The target is a histidine kinase from an unclassified Polaromonas, possibly just one domain of it: MNSETNRMADQDFETRTRFAEAARYALMRRLAPVIRHNMAGSLQPIAMVAGMLERRLQKPDSDPEALLKNARDIVALSKEAAASCVDLMSWFAPKDDPLVAVGTGITQCLAMVATELSFKGFSIENRAEQADGQLPLSALRNAFTAAVLALTDAAAAPRNILVEAEPSGDGLSIRITLKNTLAAASMPAGKPYRKIGWGDVEALAGESARLSHTEDEAVLHFQSAVEAAESSRKDLMTAGQA

The starting binder is a 64-residue miniprotein: HKKMTLEEAIEEFKELMKKGLNEQLRELWKEIYDNLDDDEIMEIYRVLKNVNPYNDDILFEIFI

Predicted starting complex, target first:
């Protein structure tokens, strides 16, 4: 192996690494307005109940039970807001990479983008809610969410989004399909930082999943940990025989 | 003085929120606010927060 071959391999690795980082940044920038909106939605009710409490305290005939209810609601809403903040921040800076049930992970990803997609006129049918199997949370969140956005960012008109997941011979396939064209029912959305493209999805899928796609469909195929280990052993055996 | 029902008010707020017609939204809010109880105010907020994610600023203004 000569220096030129090593230099070309190193440059290819660096290029793929840069593409993955750029795709990650684009996804995070794409999700930032969603996270801002969700955080605002968690905090606003606390301010509203606090205002109700303040107005009651300014009246001489305040009902003590109404005041107590306001205080209890503030406590409950504050706990909910704190939990939401931790969950939302885990999209940017996860502390670890646990396995997640595939159906749960898909549902969480769709919930993250649901309001924006609905405002744009899309509809979502999640047929994967009860899907069996487990995947690393970060791999699922990155590749699946990016694939949904790549389809919807490129779509000329809003459509039904169908999400399915099923066992495949060497793992699990997640299928996202754009179905029937819908009438544009809402106002134009703001522009994203940039559109998520198939190059972004490929980069985010990386070694975790294989992507195939058309204009109307994306399929992410994830290998199981057992099948990945068997595949690696088979590749090693093949290399030893050559 | 004809009173708009809560359901009628909610549907009008949703359309105004969706379209970003914030002056009309402010006027409708001023018209009905004094007649709403706490639960009704919270219900209107819960509906409106999910209508147009690009129009959040009006929610901070009218529900503070």
């Amino acid at each position: 192996m000569n220096s030129e071959t090593n230099r070309m391999a190193d440059q290819d690795f660096e290029t793929r690494t840069r593409f993955a980082e750029a795709a990650r940044y684009a996804l995070m920038r794409r999700l930032a307005p969603v996270i801002r909106h969700n955080m605002a939605g968690s905090l606003q009710p606390i301010a509203m109940v606090a205002g109700m409490l303040e107005r009651r305290l300014q009246k001489p005939d305040s009902d003590p039970e109404a005041l107590l209810k306001n205080a209890r609601d503030i406590v409950a809403l504050s706990k909910e807001a704190a939990a939401s903040c931790v969950d939302l921040m885990s999209w940017f800076a996860p502390k670890d990479d646990p396995l997640v049930a595939v159906g749960t992970g898909i549902t969480q990803c769709l919930a993250m983008v649901a309001t924006e997609l609905s405002f744009k006129g899309f509809s979502i049918e999640n047929r994967a809610e009860q899907a069996d199997g487990q995947l690393p949370l970060s791999a699922l969140r990155n590749a699946f969410t990016a694939a949904v956005l790549a389809l919807t960012d490129a779509a000329a008109a809003p459509r039904n989004i169908l999400v399915e997941a099923e066992p495949s011979g060497d793992g699990l396939s997640i299928r996202i399909t754009l179905k029937n064209t819908l009438a544009a029912a809402s106002m134009p959305a703001g522009k994203p930082y940039r559109k998520i493209g198939w190059g972004d999805v490929e980069a985010l899928a990386g070694e975790s999943a294989r992507l195939s796609h058309t204009e109307d469909e994306a399929v992410l195929h994830f290998q199981s940990a057992v099948e990945a280990a068997e595949s690696s052993r088979k590749d090693l055996m093949t290399a030893g025989q050559a | 003085h004809k009173k708009m029902t809560l359901e009628e008010a909610i549907e009008e707020f949703k359309e105004l929120m969706k379209k970003g017609l914030n002056e009309q939204l402010r006027e409708l809010w001023k018209e009905i606010y004094d007649n709403l109880d706490d639960d009704e105010i919270m219900e209107i907020y819960r509906v409106l927060k999910n209508v147009n994610p690009y129009n959040d600023d009006i929610l901070f203004e009218i529900f503070i």

The site is mostly helical. The target's P45, M48, V49 and M52 form a nonpolar patch, met by the binder's third helix, with H37 and Q44 toward one end and R55 and R56 toward the other. A binder loop at positions 52 to 54 reaches the target's F119. All structures and effects on binding here come from a computer model's assessment of the interface, and none is measured. Each variant edits the running best, which begins as the starting binder.

What happens when K18F, M42L, Y45F and L59A are made together?

Result: The combination is predicted to be severely damaging. Binder M42 and Y45 originally lie on the nonpolar patch, the L59 backbone hydrogen-bonds to target Q44, and K18 is peripheral. The variant has no reliable docked position, so no edit can be singled out.

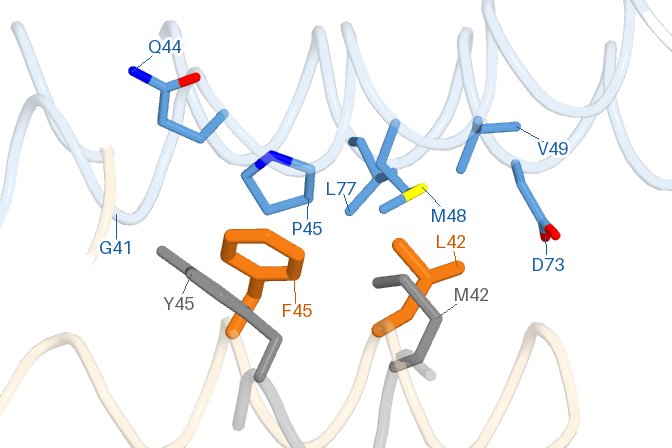
Y45F and M42L near target Q44, P45, M48 and V49, with old side chains gray, new ones orange and target residues blue. Here and below, any dashes link polar atoms that lie close in one sampled model; the text follows the consensus of the predictions, so the two can differ.

What does I64V do at the binder's C-terminus?

Result: It is predicted to be tolerated, with no real change, and is not kept. Both side chains merely graze target Q44, so there seems little to lose.

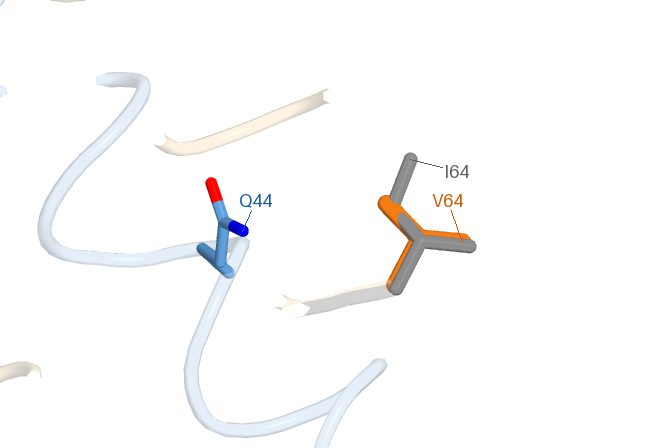
I64V beside target Q44.

How does D38S, in the third helix, fare?

Result: The edit is predicted to be damaging. Aspartate packs on target M52 and forms a salt bridge with target R56. Serine instead touches target V49 and hydrogen-bonds to K69 and D73, while binder M42 loses target P45 and M48. The new bonds apparently cannot repay the lost charge pair and packing.

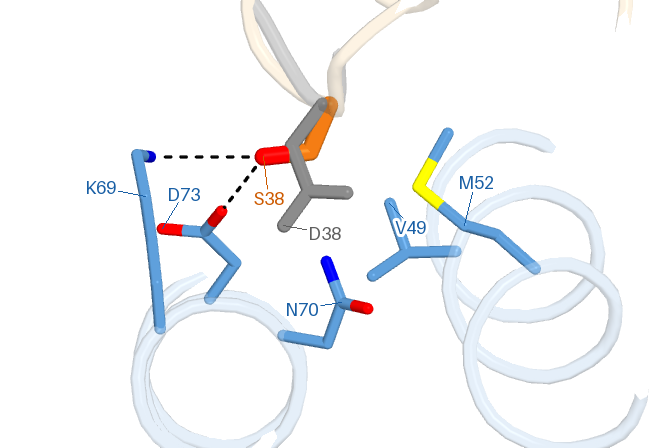
D38S with target V49, M52, K69, N70 and D73, the old binder overlaid on the new pose.

What follows from pairing M42L with F60K?

Result: Predicted to be advantageous, the pair gives a new running best. Leucine keeps target P45, M48 and V49 but releases M52. In the fourth helix, phenylalanine's packing on target A40 and Q44 gives way to a lysine that only brushes Q44. Binder K49 now packs on target G41. Leucine plausibly suits the nonpolar patch, but neither edit is isolated.

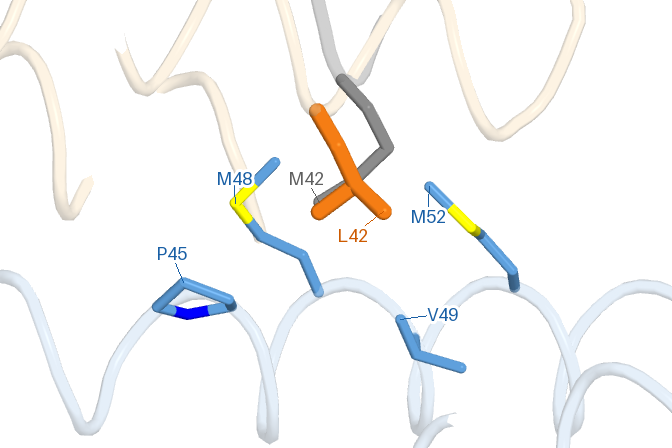
M42L against target P45, M48, V49 and M52.

What is the effect of R46A in the third helix?

Result: The prediction is that it is tolerated without gain, and the running best stands. Arginine only skims target L77, and alanine has no lasting contact. Binder K49 also loses target G41, at no evident cost.

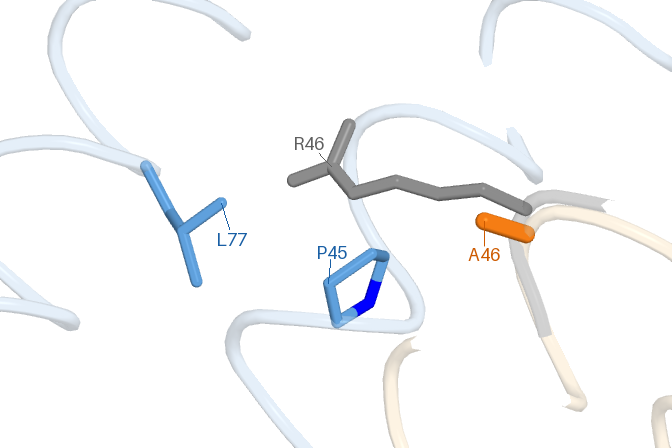
R46A near target P45 and L77.

And Y45R, one position earlier?

Result: This edit is predicted to be highly damaging. Tyrosine packs on target Q44, P45 and M48, whereas arginine leaves the model unable to place the binder confidently. A flexible, charged side chain probably replaces a flat ring poorly on this largely nonpolar surface.

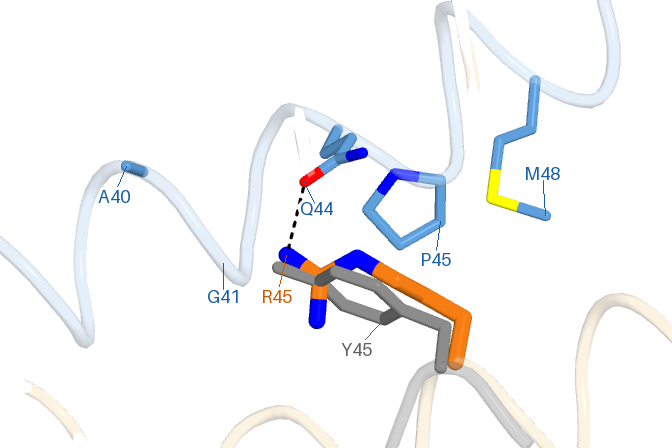
Y45R by target A40, G41, Q44, P45 and M48.

What does N52D do in the binder's loop?

Result: A damaging effect is predicted. Both residues pack on target F119, but binder Y54 loses target G190 and gains packing on E116. A negative charge may sit badly beside an aromatic ring and near that glutamate.

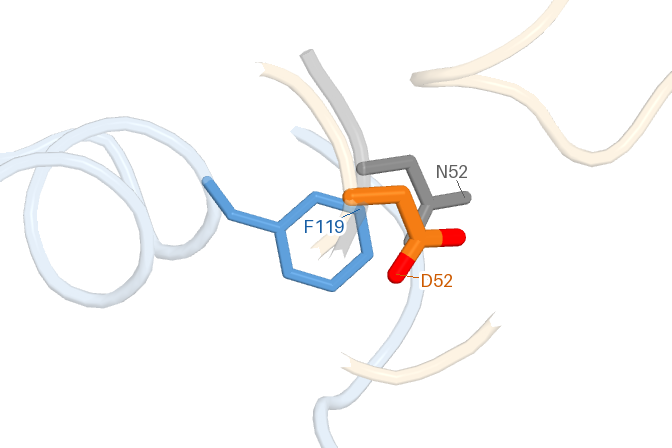
N52D beside target F119.

What about V51A, at the end of the third helix?

Result: It is predicted to be strongly damaging. Valine makes only glancing contact with target T115 and F119, yet with alanine no dependable pose emerges. The contacts do not explain so large an effect.

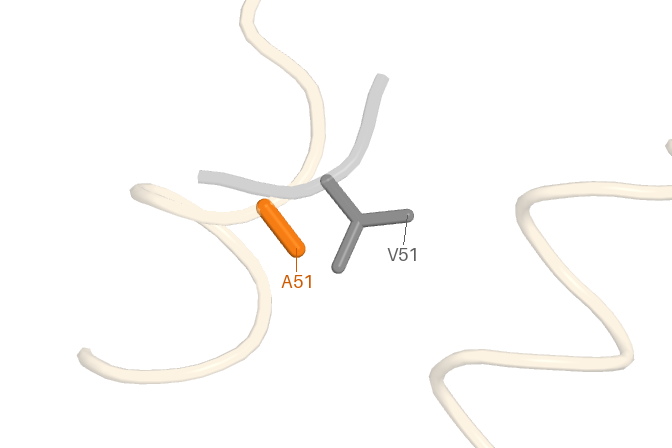
V51A, with no target residue close enough to be drawn.

How does the design respond to K49H in the third helix?

Result: The edit is predicted to be advantageous and joins the running best. Lysine hydrogen-bonds through its backbone to target H37 and packs on G41. Histidine keeps both contacts, packs on H37 as well, and adds hydrogen bonds to that residue's side chain and backbone. A compact ring that can donate and accept hydrogen bonds seems well matched here.

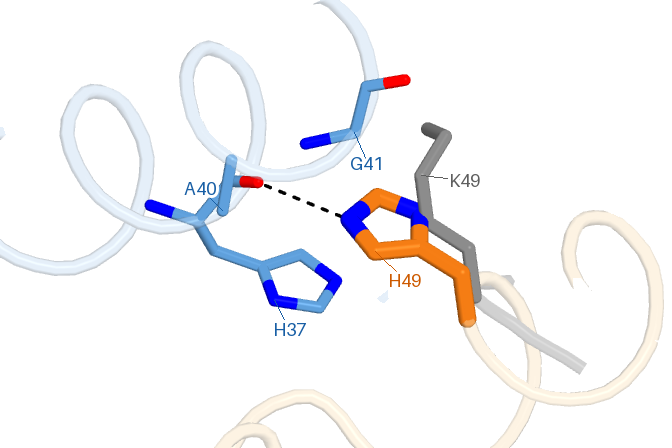
K49H with target H37, A40 and G41.

What happens with N52L in the loop?

Result: Leucine is predicted to be very damaging. Asparagine's packing on target F119 dwindles to a light touch. Binder P53 loses target H37 and T115, and Y54 loses F119, despite new packing elsewhere. Since aspartate also fares badly, the neutral amide may help hold the loop's shape.

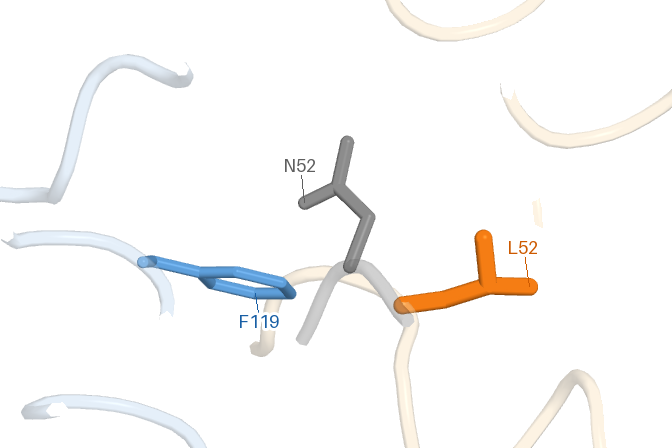
N52L near target F119.

What do Y33Q, L42V, H49T and L59Y do as a set?

Result: Together they are predicted to be severely damaging, and no trustworthy pose remains. The set replaces the histidine bonded to target H37, shortens the leucine on the nonpolar patch, and alters residues that touch target R55 lightly and Q44 through the backbone. The first two changes are plausible causes, but the blame cannot be divided.

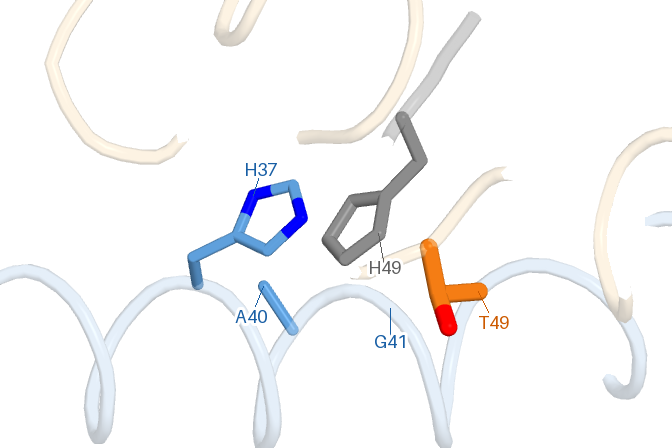
H49T by target H37, A40 and G41.

How do W29Y, I32V, R46Y and I64V fare in combination?

Result: This variant is predicted to be advantageous and becomes the running best. Y46 packs on target P45, where arginine only skimmed L77. Positions 29 and 32, in the second helix, have no steady target contact before or after, and 64 stays marginal. Binder Y33 gains packing on target R55, D56 packs on target A40, and the P53 backbone bonds to target H37, while L59 loses its bond to target Q44. A ring against proline is an attractive explanation, though the credit belongs to the group.

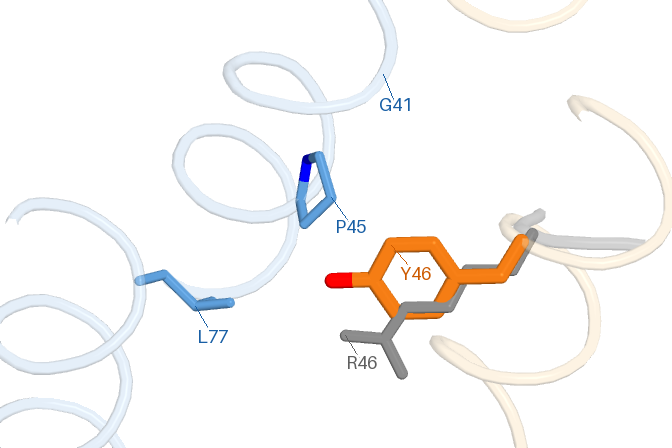
R46Y with target G41, P45 and L77.

What does K60A change in the fourth helix?

Result: It is predicted to be tolerated, about level with the running best, and is not adopted. Lysine by now packs on target Q44, which alanine hardly reaches. Binder F63 loses its bond to Q44, but Y45, D56 and V64 gain contacts with it, perhaps compensating.

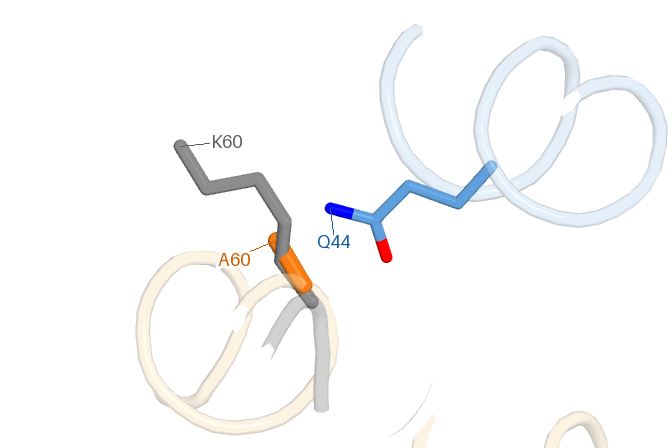
K60A beside target Q44.

What comes of D39L, L42I, Y54E and K60R together?

Result: The set is predicted to be damaging. L39 gives up a salt bridge to target K69, though it also removes a like charge near target D73. E54 loses tyrosine's hold on target F119, A189 and G190. I42 trades target V49 for M52, and R60 adds a backbone bond to target Q44. The losses at 39 and 54 may dominate, but neither is tested alone.

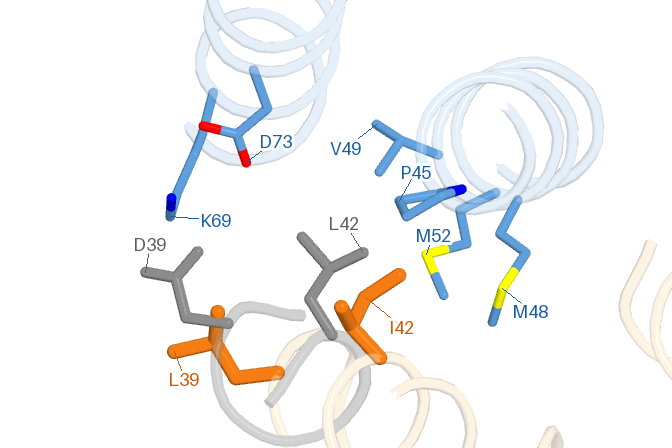
L42I and D39L near target P45, M48, V49, M52, K69 and D73.

What is the outcome of Y45L?

Result: A heavily damaging effect is predicted, with no confident placement of the binder. Tyrosine here spans target G41, Q44, P45 and M48 and hydrogen-bonds to the backbone of A40. Leucine is nonpolar but lacks the ring and hydroxyl, suggesting that hydrophobicity alone is insufficient.

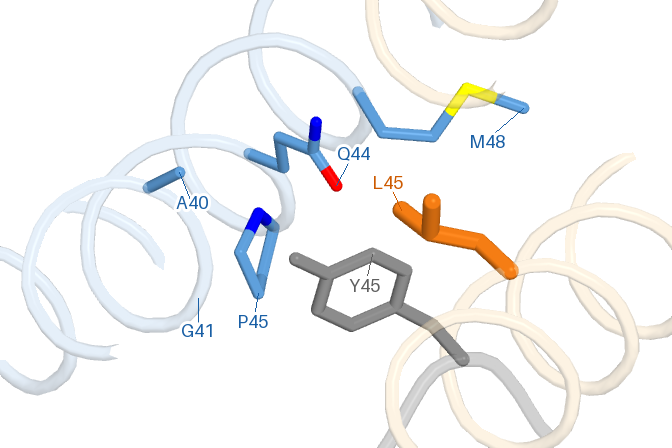
Y45L by target A40, G41, Q44, P45 and M48.

What happens when Y33R accompanies V51A?

Result: The pair is predicted to be tolerated, with no clear gain, and is not kept. Tyrosine's packing on target M52 and R55 is replaced by a like charge near R55. A51 grazes target F119, and the binder's N52 backbone gains a bond to target H37. V51A was very costly on an earlier design, so its effect appears to depend on context, for reasons the contacts leave unclear.

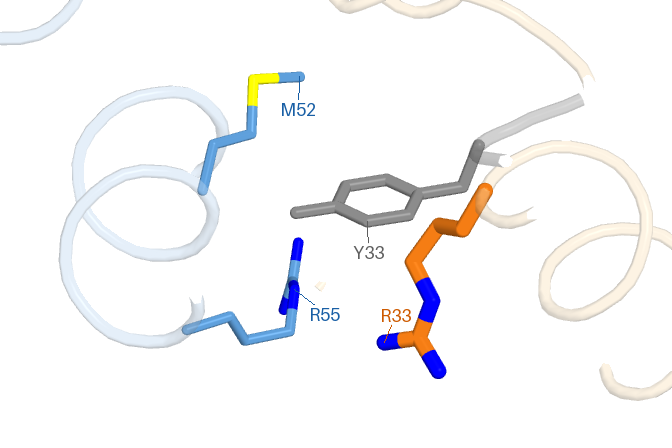
Y33R near target M52 and R55.

How do D38Y and V64Q fare together?

Result: They are predicted to be severely damaging. The binder shifts, and neither new residue holds a steady contact. Aspartate's salt bridge to target R56, hydrogen bond to N70 and packing on M52 all vanish, whereas valine only brushed target R55. Given D38S, position 38 is the likelier cause.

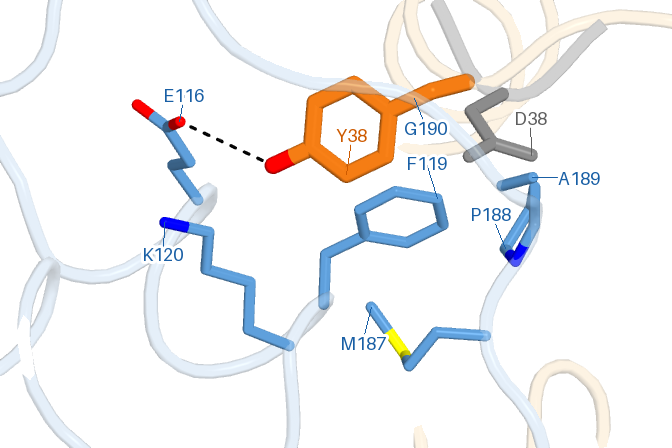
D38Y with target E116, F119, K120 and M187 to G190, the old binder overlaid on the new pose.

The overall best carries W29Y, I32V, M42L, R46Y, K49H, F60K and I64V. It is predicted to bind far better than the start, with a confidently modelled interface: HKKMTLEEAIEEFKELMKKGLNEQLRELYKEVYDNLDDDEILEIYYVLHNVNPYNDDILKEIFV

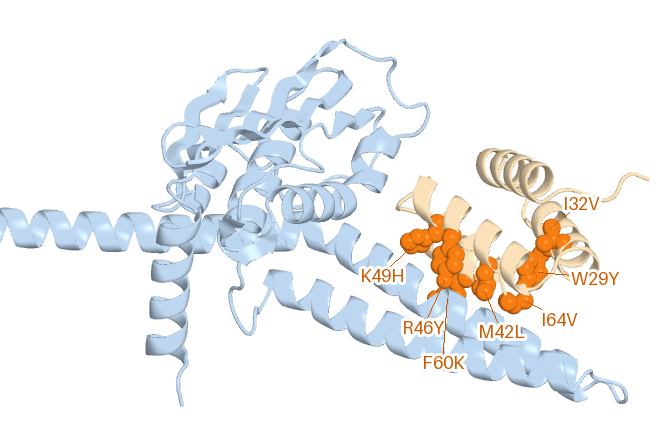
The final complex, target pale blue and binder pale orange, with side chains that differ from the start as orange spheres.

The predictions favor a binder whose third helix covers the target's nonpolar patch and makes polar contacts at both ends. They favor tyrosine at binder 45 across target G41 to M48, histidine at 49 against target H37, and aspartate at 38 paired with target R56. Leucine at 42 and tyrosine at 46 suit the surface around target P45, although their support comes from combined edits. In the loop, the predictions favor asparagine at 52, with P53 and Y54 resting on target F119. Binder positions 60 and 64 look more forgiving. The changes to avoid are arginine or leucine at 45, aspartate or leucine at 52, and loss of the acid at 38, while shrinking V51 is risky.